Mutating a minibinder against a Gordonia DUF222 protein

The target was a DUF222 domain-containing protein from an unclassified Gordonia.

Target sequence: MNTKAGAVDNDELILLDLTSAERDFLFHGLIEWGGPGRMSDALAIAIGFDDAEDFRASKGVLADAILDGTGLSAQDWRRALAAAEICFASDTLGVGLEWEDVGVTSDEVTFEAMRSVQIKVTTHHIA

Starting binder: MTPKELYKKILETHLIPEKQTEEEIEEVKRLIREFFPTEEELESLYEHLIFQYAKNAPKEVKETIDSLFEN

Co-folded model of the target and the binder:
Amino acid sequence: MNTKAGAVDNDELILLDLTSAERDFLFHGLIEWGGPGRMSDALAIAIGFDDAEDFRASKGVLADAILDGTGLSAQDWRRALAAAEICFASDTLGVGLEWEDVGVTSDEVTFEAMRSVQIKVTTHHIA
Amino acid sequence: MTPKELYKKILETHLIPEKQTEEEIEEVKRLIREFFPTEEELESLYEHLIFQYAKNAPKEVKETIDSLFEN
Repeated sequence: MNTKAGAVDNDELILLDLTSAERDFLFHGLIEWGGPGRMSDALAIAIGFDDAEDFRASKGVLADAILDGTGLSAQDWRRALAAAEICFASDTLGVGLEWEDVGVTSDEVTFEAMRSVQIKVTTHHIA
Repeated sequence: MTPKELYKKILETHLIPEKQTEEEIEEVKRLIREFFPTEEELESLYEHLIFQYAKNAPKEVKETIDSLFEN
């Protein structure tokens, strides 16, 4: 099913053609939360969850859908991407982990993957 | 400074109210133009930040993002 520009349905699942690096960024950017770097209620709300508990309940389902390539709604792409960006980029707001110790690739490759996902998500979701 | 370090500053400037000073906004605005010099890159980054971070946030967050991308 093809998604048309300018006709975004809140429940419509959007499929993105992601590289393995892009998929790994999103997957790891979601699953690394919950250890030492727990997401706060305030941050969860800011990125589109009801609270930190909602994020904890949602992250596994989001990560699995990204890995399986089943598609996500516009809101779910937004929320998943925001969580992954913060996990990767901000040791102040995020998990405080060194990404290169946890991720499968370098910061430089991950940054490029993040930018590519940002463009793909923005292009398909903003009208 | 690396692109990742700049992106950390961008995120923190609009997600941490204590960092929303005129001095910090001007510094990040300058750095954005250094790292994303084309109109296409600037526009894509702006649209991303609005999409991601302005929707469920106080109006001040959108105003801060707007300030980072003003001429």

All structures and binding effects here were computed from models, and none was measured.

Step 1 gave the starting binder, the initial template, tryptophan in place of Leu15, tyrosine in place of Phe36 and isoleucine in place of Tyr53. Leu15 had touched target Leu93, Phe36 had grazed target Phe111 and Arg115, and Tyr53 had hydrogen-bonded to target Glu85. The set was predicted to weaken binding greatly. No reliable bound structure emerged to show why.

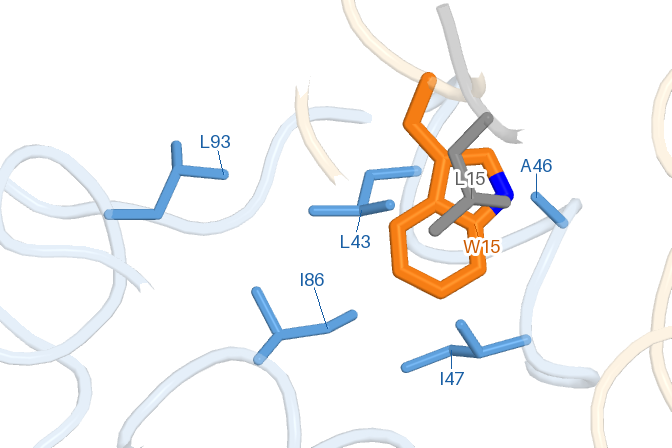
Tryptophan (orange) in place of binder Leu15 (gray), with target Leu43, Ile86 and Leu93 (blue). Throughout, dashed lines are the polar contacts of just the one model drawn; some don't hold up in repeat predictions, and the text doesn't count them.

Step 2 put tyrosine in place of Phe36 again, with serine in place of Phe51, which had rested against target Arg78, Val121 and His125. This was expected to help, and became the template. Tyr36 and Ser51 only brushed the target, so the contacts did not explain the gain.

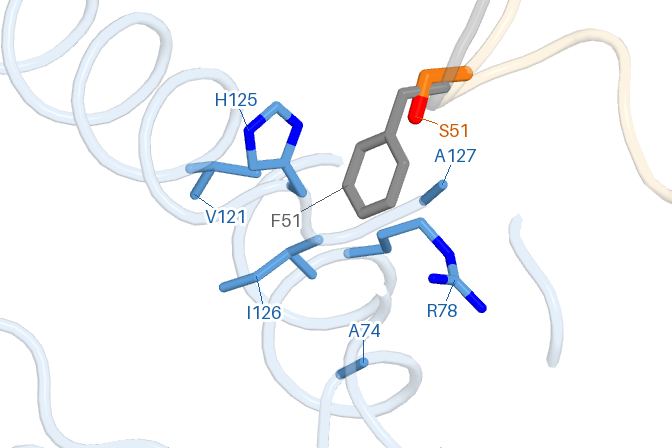
Serine in place of binder Phe51, with target Arg78, Val121 and His125.

Step 3 tried arginine in place of Lys4, aspartate in place of Glu12 and serine in place of Ile16. On helix 1, Lys4 had paired with target Asp107 and hydrogen-bonded to the target's Phe88 backbone. Glu12 had bonded to target Ser90 and Thr92, and Ile16 had touched target Leu93. The result was computed to be highly unfavorable. Arg4 formed salt bridges but lost the backbone bond, while Asp12 and Ser16, perhaps too short, made no lasting contact.

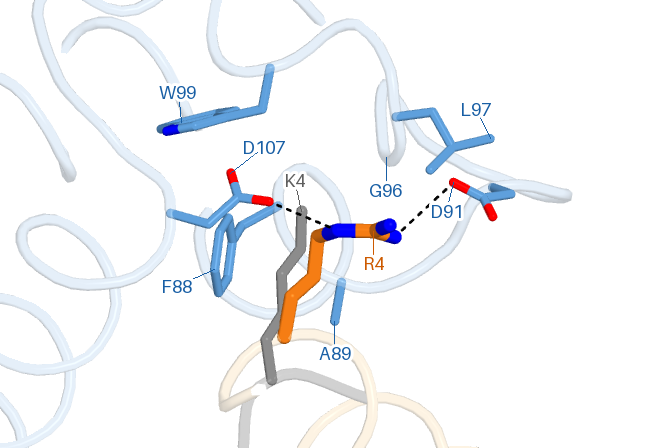
Arginine in place of binder Lys4, with target Phe88, Asp91 and Asp107.

Step 4 used proline in place of Leu11, glutamine in place of Glu12 and phenylalanine in place of Tyr53. Leu11 and Tyr53 had both touched target Ile86. The mutations were predicted to destabilize the complex severely, and no dependable pose was found. Proline may have distorted helix 1, and phenylalanine lacked the hydroxyl for target Glu85.

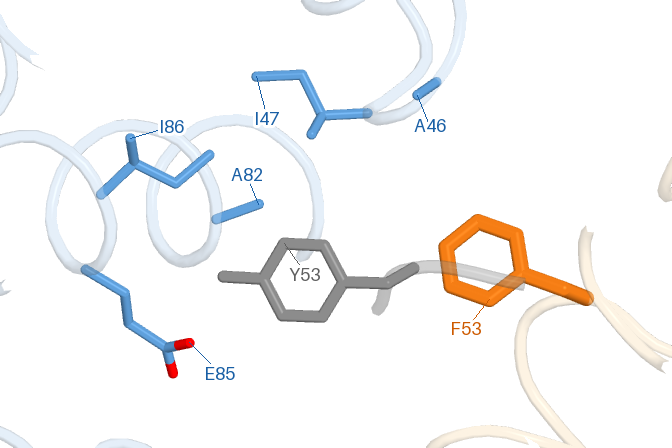
Phenylalanine in place of binder Tyr53, overlaid on the template's pose, with target Ile47, Glu85 and Ile86.

Step 5 combined glutamine in place of Lys4, the partner of target Asp107, with phenylalanine in place of Leu15, which lay against target Ile86 and Leu93. The pair was expected to hurt badly. Phe15 additionally reached target Leu43, but Gln4 touched only target Phe111. Losing lysine's salt bridge and backbone bond probably outweighed the extra packing.

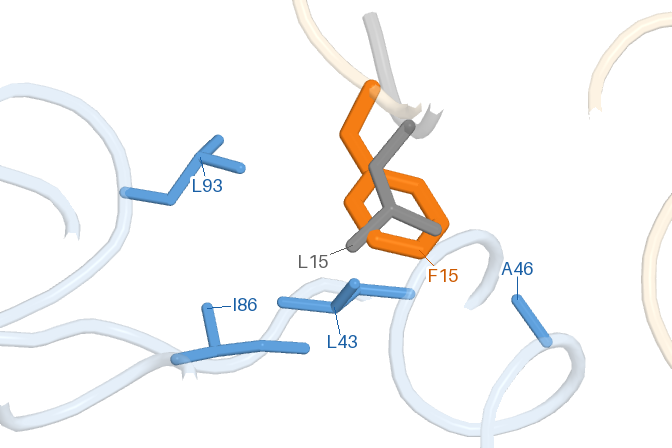
Phenylalanine in place of binder Leu15, with target Leu43, Ile86 and Leu93.

Step 6 brought valine in place of Pro3, which sat on target Phe111, and glutamine in place of Leu15. These were predicted to weaken binding sharply. Without a trustworthy pose the cause stayed open, though a polar amide seemed ill suited to leucine's greasy patch.

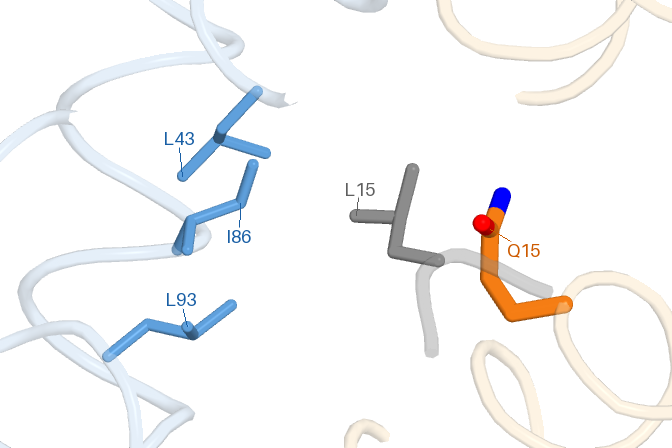
Glutamine in place of binder Leu15, with target Leu43, Ile86 and Leu93.

Step 7 introduced arginine in place of Tyr7 and phenylalanine in place of Lys55, a loop residue near target Arg78. Tyr7 had hydrogen-bonded to target Glu85 and Gln118 while contacting target Phe111 and Met114. The change was computed to be very unfavorable. Phe55 met target Arg78 and Ala127, and Arg7 paired with target Glu85. The likely costs were the missing ring at position 7 and repulsion from target Arg115.

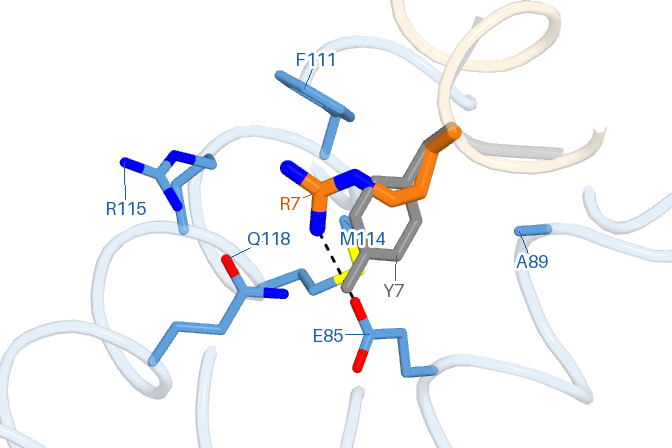
Arginine in place of binder Tyr7, with target Glu85, Phe111 and Arg115.

Step 8 put asparagine in place of both His48 and Gln52 on helix 3. His48 had bonded to target Glu85 and Gln118, and Gln52 to the target's Arg78 backbone. Together they were predicted to strengthen binding, and were carried forward. Both asparagines hydrogen-bonded to target Glu85, suggesting that short amides fitted well around that carboxylate.

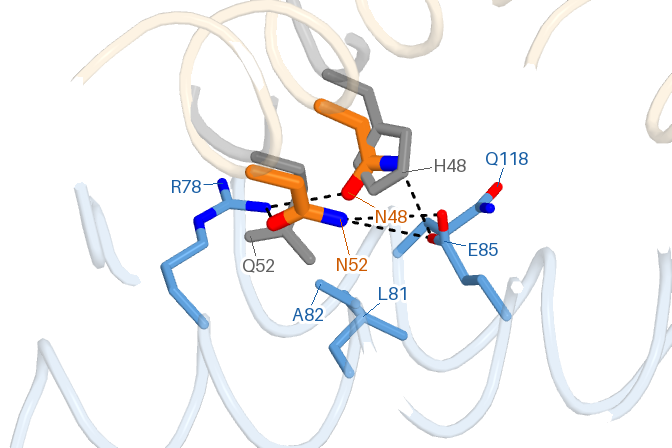
Asparagines in place of binder His48 and Gln52, with target Arg78, Glu85 and Gln118.

Step 9 tested alanine in place of Tyr7, still bonded to target Glu85 and Gln118, and arginine in place of Glu47, which skimmed target Thr122. This was expected to hurt a great deal. No convincing pose resulted, but removing tyrosine's ring and hydroxyl was the likelier cause.

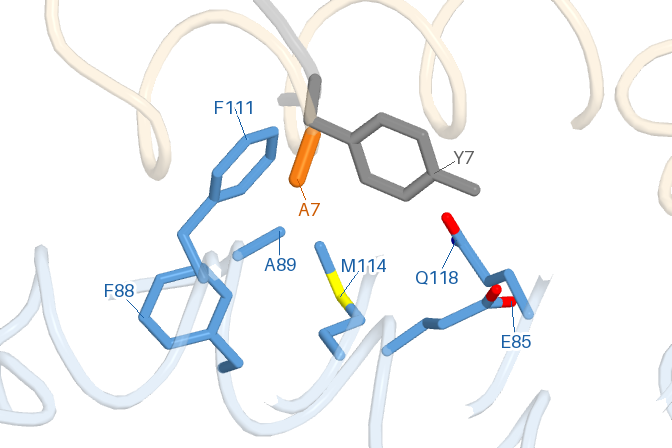
Alanine in place of binder Tyr7, with target Glu85, Phe111 and Gln118.

Step 10 used valine in place of both His14 and Thr64, and asparagine in place of Ser44. None of these had steadily contacted the target in the template. The trio was predicted to stabilize the complex and became the template. The valines stayed off the interface, while Asn44 on helix 3 hydrogen-bonded to target Arg115 and Thr122. Its longer reach plausibly contributed, although the valines may have mattered too.

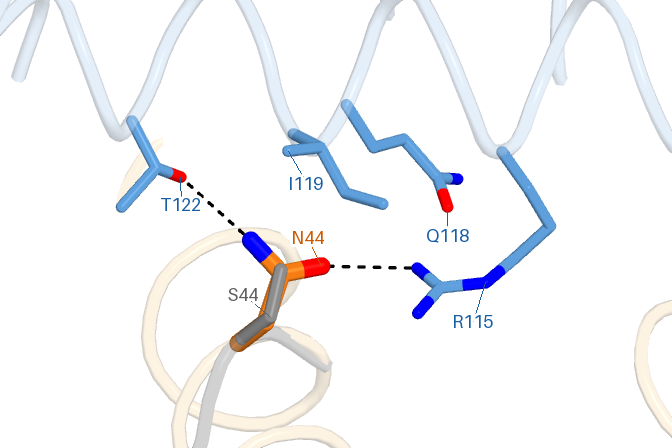
Asparagine in place of binder Ser44, with target Arg115 and Thr122.

Step 11 tried glutamate in place of Lys4, valine in place of Ile16 and serine in place of Asn52. Their target partners had included Asp107, Leu93 and Glu85, respectively. The combination was computed to be unfavorable. Val16 and Ser52 preserved their contacts, but Glu4 lost the salt bridge and backbone bond, and binder Tyr7 let go of target Glu85. Charge reversal was a likely factor, even though binder Lys8 picked up target Asp107.

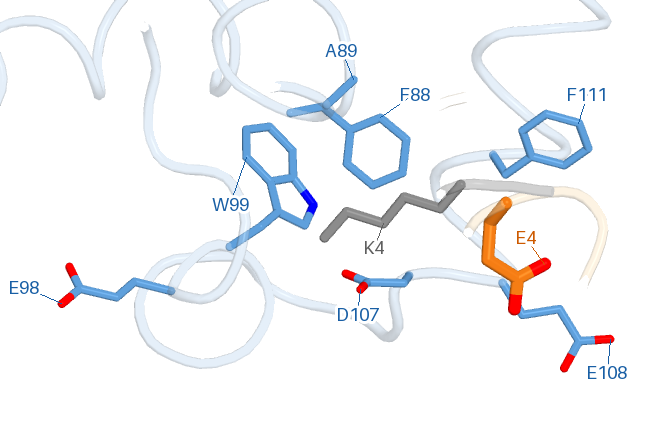
Glutamate in place of binder Lys4, with target Phe88, Asp107 and Glu108.

Step 12 put leucine in place of both Glu12 and Lys55, and phenylalanine in place of Tyr53. Glu12 had bonded to target Ser90 and Thr92, Lys55 to the target's Ala127 backbone, and Tyr53 to target Glu85 and Ala82. The mutations were predicted to weaken binding. Much of the packing survived, but those hydrogen bonds vanished, which probably accounted for the decline.

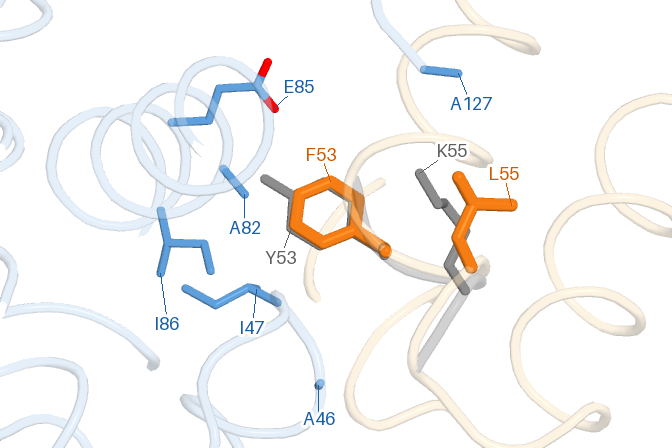
Phenylalanine and leucine in place of binder Tyr53 and Lys55, with target Ala82, Glu85 and Ala127.

Step 13 brought aspartate in place of both Glu12 and Glu41, the latter in faint contact with target Arg115. Binding was expected to stay about the same, and the template was kept. Asp12 held target Ser90 but not Thr92, while Asp41 formed a salt bridge with target Arg115, so loss and gain may have cancelled.

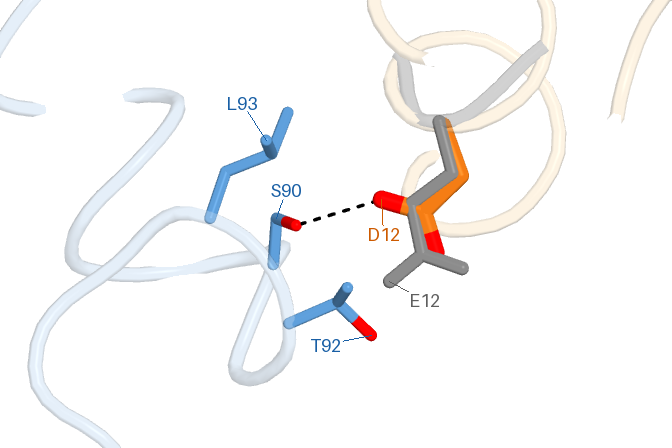
Aspartate in place of binder Glu12, with target Ser90, Thr92 and Leu93.

Step 14 paired threonine in place of Lys4 with valine in place of Asn52, which had bonded to target Arg78 and Glu85. This was predicted to destabilize the complex greatly. Thr4 touched target Phe88 and Phe111, and Val52 touched target Leu81 and Ala82. That packing apparently could not replace the polar bonds lost at both sites.

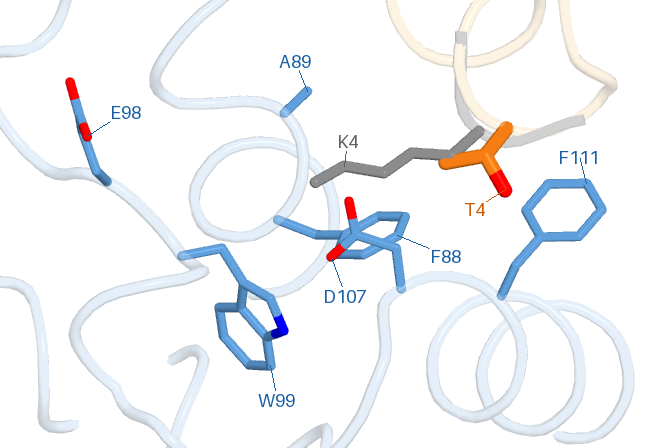
Threonine in place of binder Lys4, with target Phe88, Asp107 and Phe111.

Step 15 used alanine in place of Lys4 and leucine in place of Ala57, a loop residue against target Ala46. The pair was computed to be strongly unfavorable. Leu57 kept that contact, but Ala4 reached only target Phe111. Binder Lys8 left target Asp91 for Asp107, seemingly covering one lost salt bridge by giving up another.

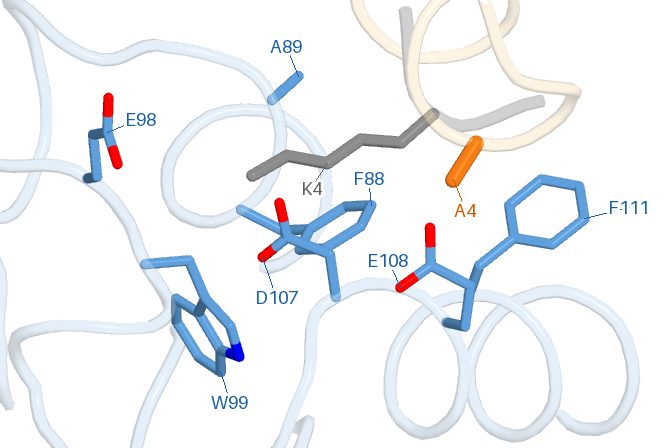
Alanine in place of binder Lys4, with target Phe88, Asp107 and Phe111.

Step 16 put histidine in place of Asn48 and isoleucine in place of Asn52. Both asparagines had bonded to target Arg78 and Glu85. The change was expected to hurt. His48 bonded to target Glu85 and Gln118, while Ile52 merely leaned on target Arg78 and Ala82. The thinner polar network was the probable reason.

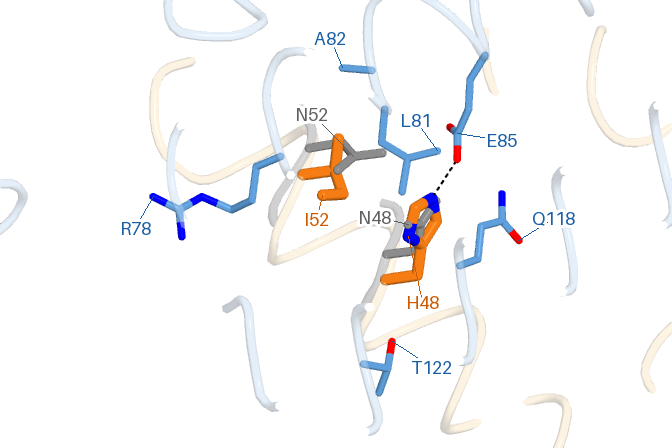
Histidine and isoleucine in place of binder Asn48 and Asn52, with target Arg78, Glu85 and Gln118.

The best design came from step 10 and was predicted to bind far better than the start. It carried Val14, Tyr36, Asn44, Asn48, Ser51, Asn52 and Val64.

Final binder: MTPKELYKKILETVLIPEKQTEEEIEEVKRLIREFYPTEEELENLYENLISNYAKNAPKEVKEVIDSLFEN

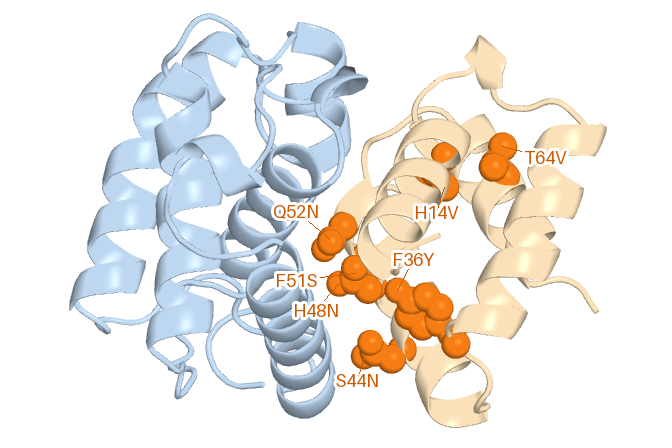
The final complex, with the target pale blue, the binder pale orange and the mutated side chains as orange spheres.

On binder helix 1, the predictions favored lysine at position 4, reaching both Asp107 and the Phe88 backbone of the target, and tyrosine at 7, combining ring packing with bonds to target Glu85 and Gln118. They also favored an acidic residue at 12 for target Ser90, and aliphatic side chains at 11, 15 and 16 over target Ile86 and Leu93. On helix 3, they favored asparagine at 44 for target Arg115 and Thr122, asparagines at 48 and 52 for target Arg78 and Glu85, and tyrosine at 53 with its hydroxyl intact. Position 51 needed no aromatic ring.

The predictions argued against replacing binder Lys4, Tyr7 or Leu15, putting proline in the middle of helix 1, or trading hydrogen-bonding side chains for greasy ones, especially around target Glu85. Because every step changed several residues, each preference remained an inference.